The target is a spore coat protein from Bacillales.

Target sequence: MGEKEQDKIKIDDSLNNLESILKTIYETQNKAKLVIFKGILHETIPIVLFTTTTYEPYLAYGTTSSSQTEFRTRFFRIEDIVNKLVYLSLLCPMDVEGNYLDTMRIPYRLEKTKIIVSASLQNFCSVQCIDPKLVNRLSINIGDKW

Starting binder, a 73-residue minibinder: SFLRRVVRAVRRLLRRFMGRDDPDVAYYSNWFSVRRSSDDDDDDVLVTIEVTTIDEDGDETTEIIYISDDDDD

This is the structural model for those sequences.
Amino acid sequence: MGEKEQDKIKIDDSLNNLESILKTIYETQNKAKLVIFKGILHETIPIVLFTTTTYEPYLAYGTTSSSQTEFRTRFFRIEDIVNKLVYLSLLCPMDVEGNYLDTMRIPYRLEKTKIIVSASLQNFCSVQCIDPKLVNRLSINIGDKW
Amino acid sequence: SFLRRVVRAVRRLLRRFMGRDDPDVAYYSNWFSVRRSSDDDDDDVLVTIEVTTIDEDGDETTEIIYISDDDDD
Repeated sequence: MGEKEQDKIKIDDSLNNLESILKTIYETQNKAKLVIFKGILHETIPIVLFTTTTYEPYLAYGTTSSSQTEFRTRFFRIEDIVNKLVYLSLLCPMDVEGNYLDTMRIPYRLEKTKIIVSASLQNFCSVQCIDPKLVNRLSINIGDKW
Repeated sequence: SFLRRVVRAVRRLLRRFMGRDDPDVAYYSNWFSVRRSSDDDDDDVLVTIEVTTIDEDGDETTEIIYISDDDDD
């Protein structure tokens, strides 16, 4: 009886720490959208979320609307945090030519999509922030030798 | 408090990496780990922040910041 109450309290403390970190990331993204920071700050902080049970990256799957190509990704943008839920848009990993690249390493480019998923914050134990410069990074046209 | 210290550390790191005109650092990878303490640990590190920086020569450096739950403010 008391053991379950103590486990719940300990879980709530860990969740509050992660929630505070994710809210800080989300707030930083929102601050970067202010007109005084236009062109000065990146507006997307890519994240990777690690699950509590396996310590592996949370993966989501999507389909591009333009080519109907299936992709999977561990990279997300925080779109909202409400009632212990995080709303995430998928960032598609891309190679230098702008083609989807299924990789668990840091890709050349992360492309924003309109695909949104939600997850409970209690599912995660850690977060990694990825270099914002990768988001919508310009493609390199290998076929154009100028 | 502990949470305030965590928020401040994360905010400082994000500000360091969000600028478009930071020529001294080529690439960055920030690791924010929230670690649950065991029941028997009194001086547990509850948050570990690992910052990896890769400069334009490809040299990688890693800084680790530990934030504990003790109130030594």

All structures and binding outcomes here are computed predictions, not laboratory measurements.

## Design 1

The binder changes from A to E at position 26 and V to F at position 34, both in its first strand. A26 grazes target D131 and K133, while V34 packs against target N17 and L18 and makes a backbone hydrogen bond with C125.

Predicted affinity falls, so the starting binder remains the current lead. E26 only brushes K133. F34 reaches S14 and N17 but loses L18 and the C125 bond. The ring may be too bulky, though either substitution could be responsible.

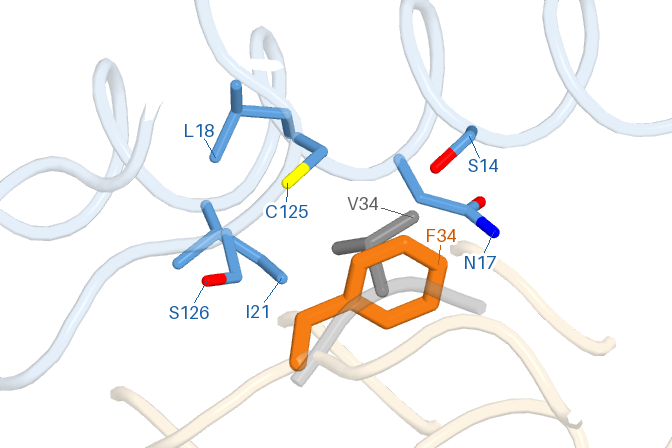
V to F at position 34, with the old side chain gray, the new one orange, and target residues including N17, L18 and C125 blue. Dashes in these pictures mark polar contacts in a single prediction; the text follows the consensus of the predictions, so the two can differ.

## Design 2

The substitutions are F to Y at position 32 and S to H at position 33. F32 lies against target I21, V127 and C129 and pairs its backbone with V127. S33 barely reaches the target.

This design ranks lower and cannot be placed reliably on the target. A hydroxyl may suit F32's nonpolar surroundings poorly, but H33 is not ruled out.

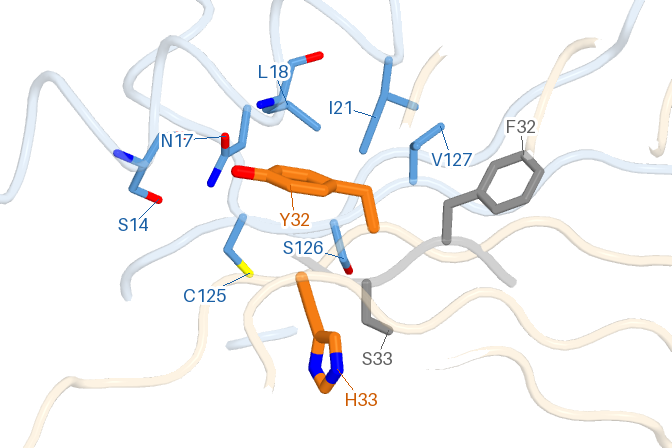
F to Y at position 32 and S to H at position 33, overlaid on the earlier pose near target I21 and V127.

## Design 3

The binder's first helix takes V to L at position 10 and L to N at position 14. V10 contacts target I21 and T24, and L14 contacts T24, I25, T28 and I45.

Predicted affinity falls sharply, and the pose is uncertain. A polar amide probably replaces leucine's hydrophobic packing poorly, and the larger L10 might add crowding.

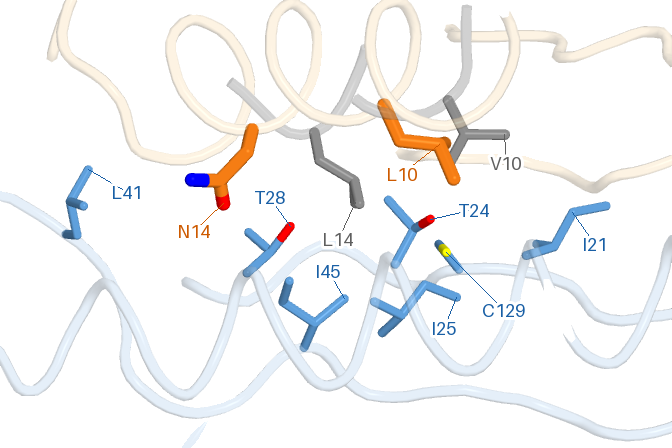
V to L at position 10 and L to N at position 14, near target I21, T24, I25 and I45.

## Design 4

Here the binder has F to Y at position 17 and N to D at position 30. F17 skims target P132, while N30 packs on target C129 and pairs with its backbone.

The pair is predicted to weaken binding and gives no dependable pose. Both substitutions add polarity, which may be costly beside these nonpolar residues.

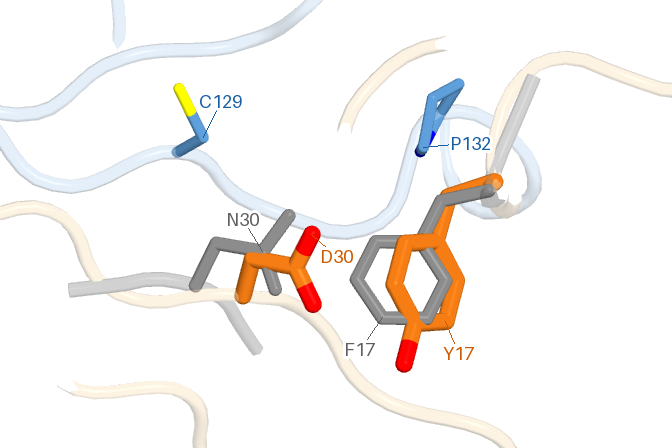
F to Y at position 17 and N to D at position 30, near target C129 and P132.

## Design 5

The substitutions are V to Y at position 6 and A to R at position 26. V6 rests on target I21, and A26 lies just within reach of D131 and K133.

The design ranks far worse, with its placement unresolved. Tyrosine may overfill the space between the helices, or arginine may be repelled by K133.

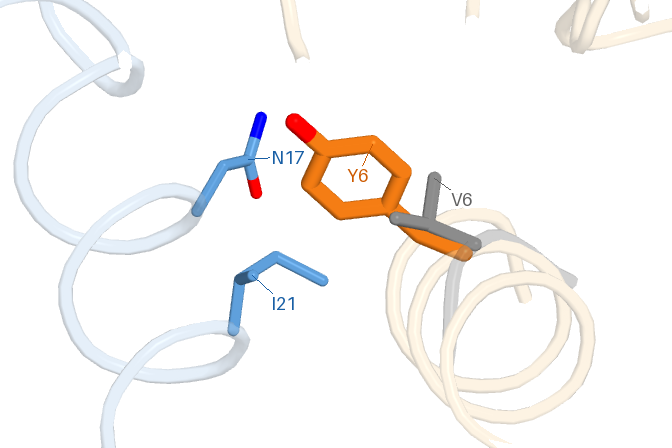
V to Y at position 6, near target N17 and I21.

## Design 6

A single substitution, G to I at position 19, alters a helix residue that hardly touches target L41.

Predicted affinity is essentially unchanged, and the starting binder stays the current lead. I19 only grazes target I40, L41 and H42, probably burying little surface. Elsewhere, binder R11 gains a salt bridge with target E27, but backbone bonds to C129 and D131 are lost.

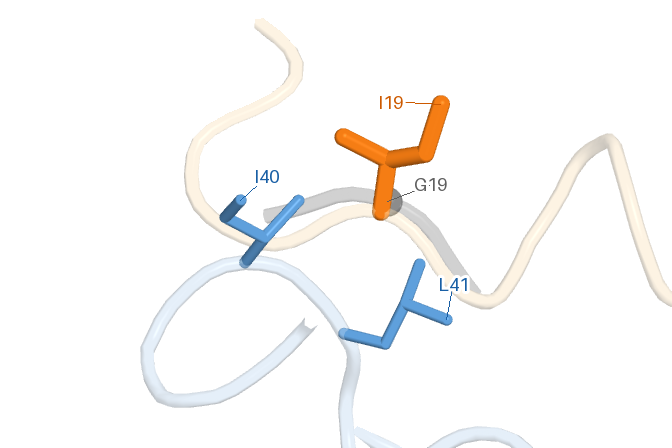
G to I at position 19, near target I40 and L41.

## Design 7

The binder takes L to E at position 14 and W to Y at position 31. L14 sits among target T24, I25, T28 and I45, and W31 lies against F50 and Q128.

Predicted affinity drops steeply, and no reliable pose emerges. Burying a charge at position 14 is a likely cost. Both polar replacements there accompany large losses, although neither is tested alone.

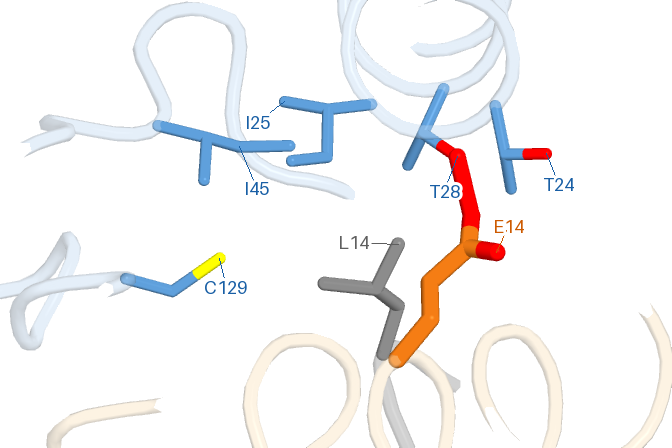
L to E at position 14, near target T24, I25, T28 and I45.

## Design 8

This design combines F to N at position 32 with V to T at position 34. F32 covers target I21, V127 and C129, while V34 touches N17 and L18.

It ranks much lower, and the model cannot settle how it docks. Losing the ring probably leaves a hydrophobic patch uncovered, though T34 may contribute.

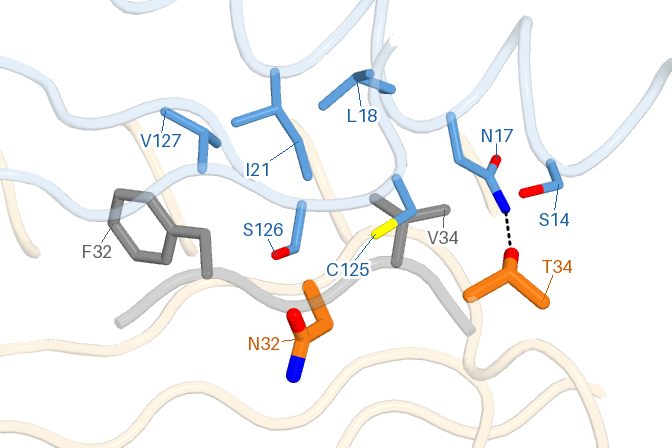
F to N at position 32 and V to T at position 34, near target L18, I21 and V127.

## Design 9

The only substitution is W to K at position 31, where the binder's tryptophan packs against target F50 and Q128.

Predicted affinity rises greatly, and this design becomes the current lead. K31 keeps both partners. Binder R11 gains a salt bridge with target E27, L14 trades T24 for C129, and V34 adds packing on C125. Lysine's flexible chain may let the binder seat better while its charge stays in water, but the local contacts do not explain so large a gain.

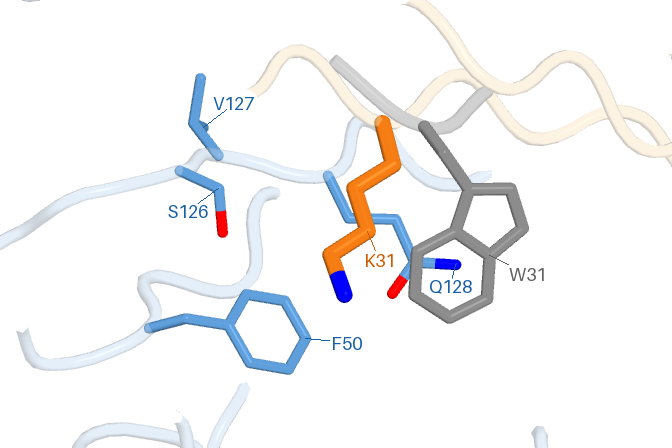
W to K at position 31, near target F50 and Q128.

## Design 10

The current lead receives V to F at position 6 and Y to F at position 27. V6 touches target I21, and Y27 touches I106, D131 and L134.

The result ranks far lower and lacks a trustworthy pose. As in design 5, a ring at position 6 may crowd the helices, although removing Y27's hydroxyl could also matter.

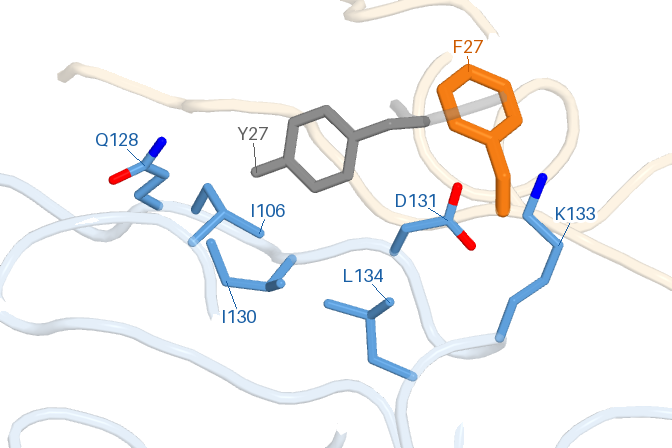
Y to F at position 27, overlaid on the earlier pose near target I106, D131 and L134.

## Design 11

The substitutions are F to Y at position 2 and V to L at position 34. F2 brushes target N17, while V34 packs on S14, N17, L18 and C125.

Together they are predicted to weaken binding greatly. Y2 finds no stable partner, and L34 loses S14 but keeps the rest, including the C125 backbone bond. These small differences leave the drop unexplained.

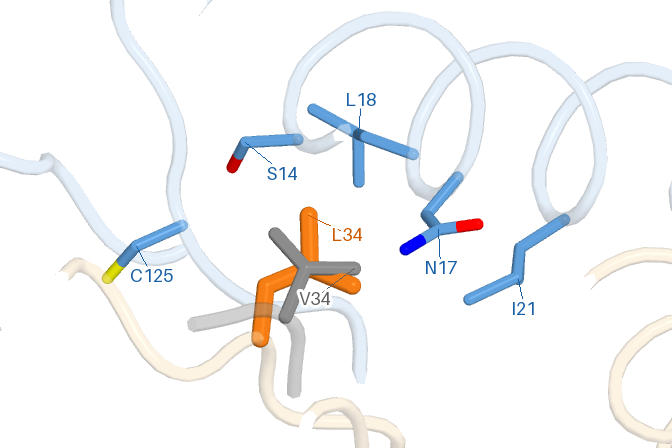
V to L at position 34, near target S14, N17, L18 and C125.

## Design 12

The binder changes from V to T at position 34 and R to K at position 36. V34 contacts target S14, N17, L18 and C125, whereas R36 skims I11 and S14.

The ranking holds about level, and the current lead stays. K36 barely reaches S14. T34 keeps N17 and L18 and adds hydrogen bonds to S14 and the C125 backbone, perhaps offsetting its greater polarity. Its apparent tolerance points toward N32 as the main problem in design 8.

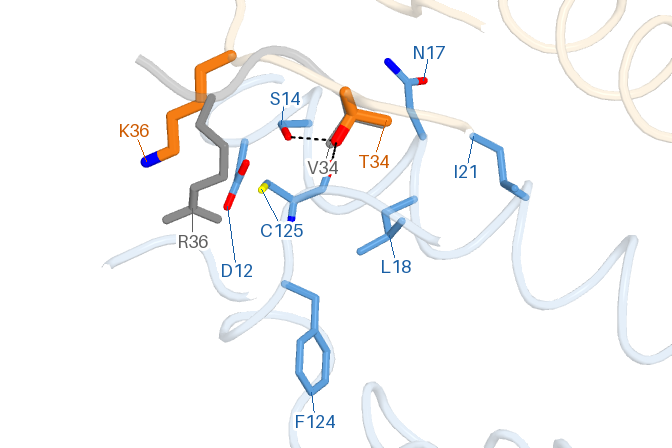
V to T at position 34 and R to K at position 36, near target S14, L18 and C125.

## Design 13

The first helix takes L to N at position 3 and F to L at position 17. L3 packs on target N17, and F17 now packs on C129, I130 and P132.

This design ranks higher and replaces the current lead. N3 hydrogen-bonds to target S20, while L17 keeps C129 and P132. Binder F2 and L14 regain packing on target N17 and T24, respectively. The new polar contact or the smaller hydrophobic side chain could each help seat the helix.

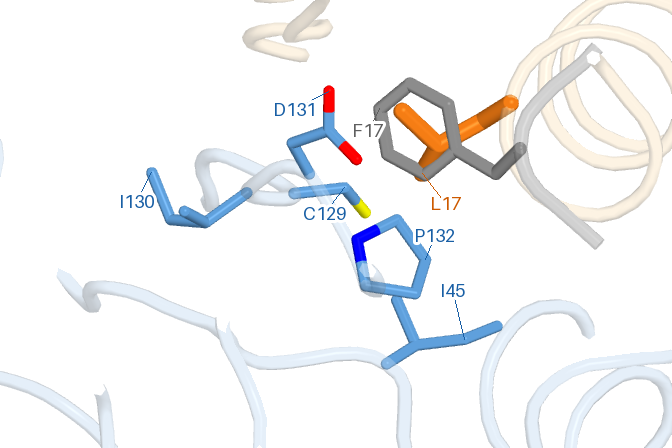
F to L at position 17, near target C129, I130 and P132.

## Design 14

The substitutions are M to I at position 18 and V to L at position 34. M18 touches target H42, I45 and P132, and V34 touches S14, N17 and L18.

Predicted affinity barely moves, so neither is kept. I18 packs on T28, L41 and I45 and bonds to the H42 backbone, while L34 retains N17 and L18. These look like even hydrophobic exchanges, suggesting that L34 alone does not explain design 11.

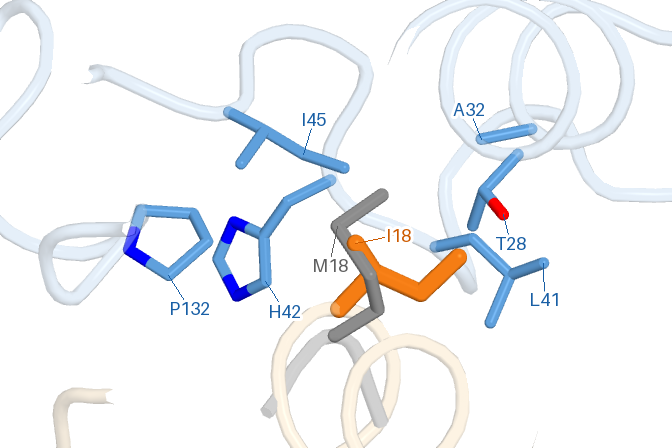
M to I at position 18, near target T28, L41, H42 and I45.

## Design 15

The binder takes N to Y at position 30 and V to S at position 34. N30 pairs with the backbone of target C129. V34 pairs with C125 and packs on S14, N17 and L18.

The design ranks worse. Both backbone pairings survive, and S34 hydrogen-bonds to the S14 backbone but loses N17 and L18. Serine may be too small to fill the site, though Y30 could share the cost.

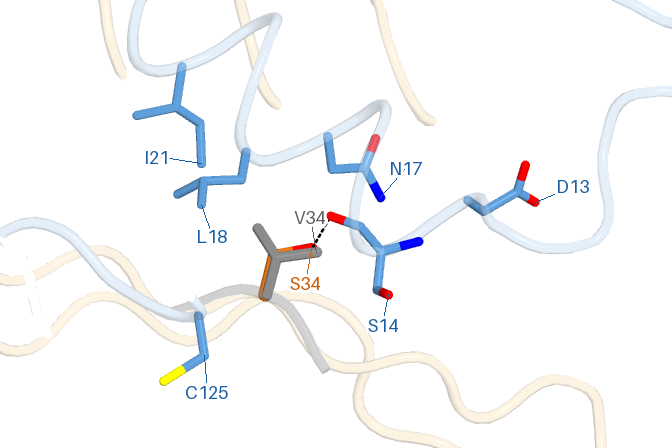
V to S at position 34, near target S14, N17 and L18.

## Design 16

The substitutions are Y to M at position 28 and N to I at position 30. Both old residues bind through their backbones, Y28 to target D131 and N30 to C129.

Predicted affinity rises, making this the current lead. The backbone bonds persist, binder Y27 gains packing on target L134, and binder E60 forms a salt bridge with target R105. Isoleucine favors strands and may steady the pairing, but its effect cannot be separated from methionine's.

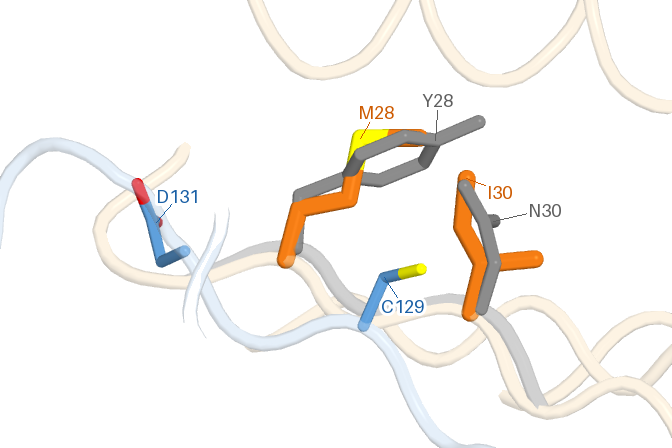
Y to M at position 28 and N to I at position 30, near target C129 and D131.

## What the target wants

Design 16 is the overall best and ranks far above the start, with a confidently modelled interface. It carries K31 from design 9, N3 and L17 from design 13, and its own M28 and I30.

Final sequence: SFNRRVVRAVRRLLRRLMGRDDPDVAYMSIKFSVRRSSDDDDDDVLVTIEVTTIDEDGDETTEIIYISDDDDD

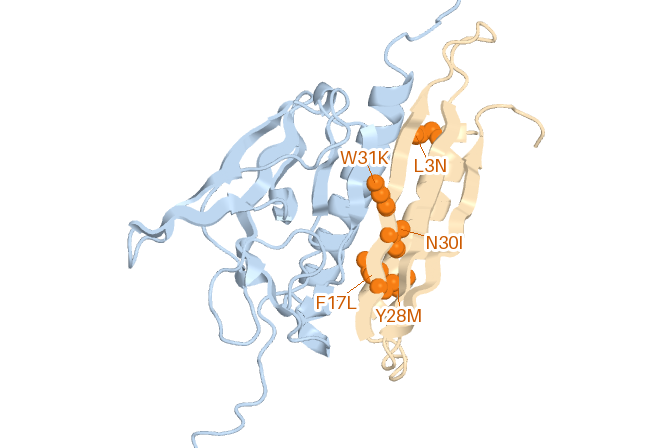
The final complex, with the target pale blue, the binder pale orange, and side chains that differ from the start as orange spheres.

The predictions favor a binder strand whose positions 28, 30, 32 and 34 pair with the backbones of target D131, C129, V127 and C125, with M28 and I30 a favorable combination. Along it, Y27 packs against target I106 and L134, F32 covers I21 and V127, and a medium-sized residue at position 34 (V, apparently also T or L) meets L18. Lysine in place of tryptophan at position 31 gives the only gain traceable to one substitution.

On the binder helix, the predictions favor aliphatic V6, V10, L14 and L17 against target I21, T24, I25, C129 and P132, with M or I at position 18 against I45. Polar contacts complete the interface: binder N3 with target S20, R11 with E27, R20 with D131, and E60 with R105.

The choices to avoid are rings at position 6, polar residues at positions 14 and 32, and very large or very small side chains at position 34. These cautions are tentative, since each comes from designs with paired substitutions.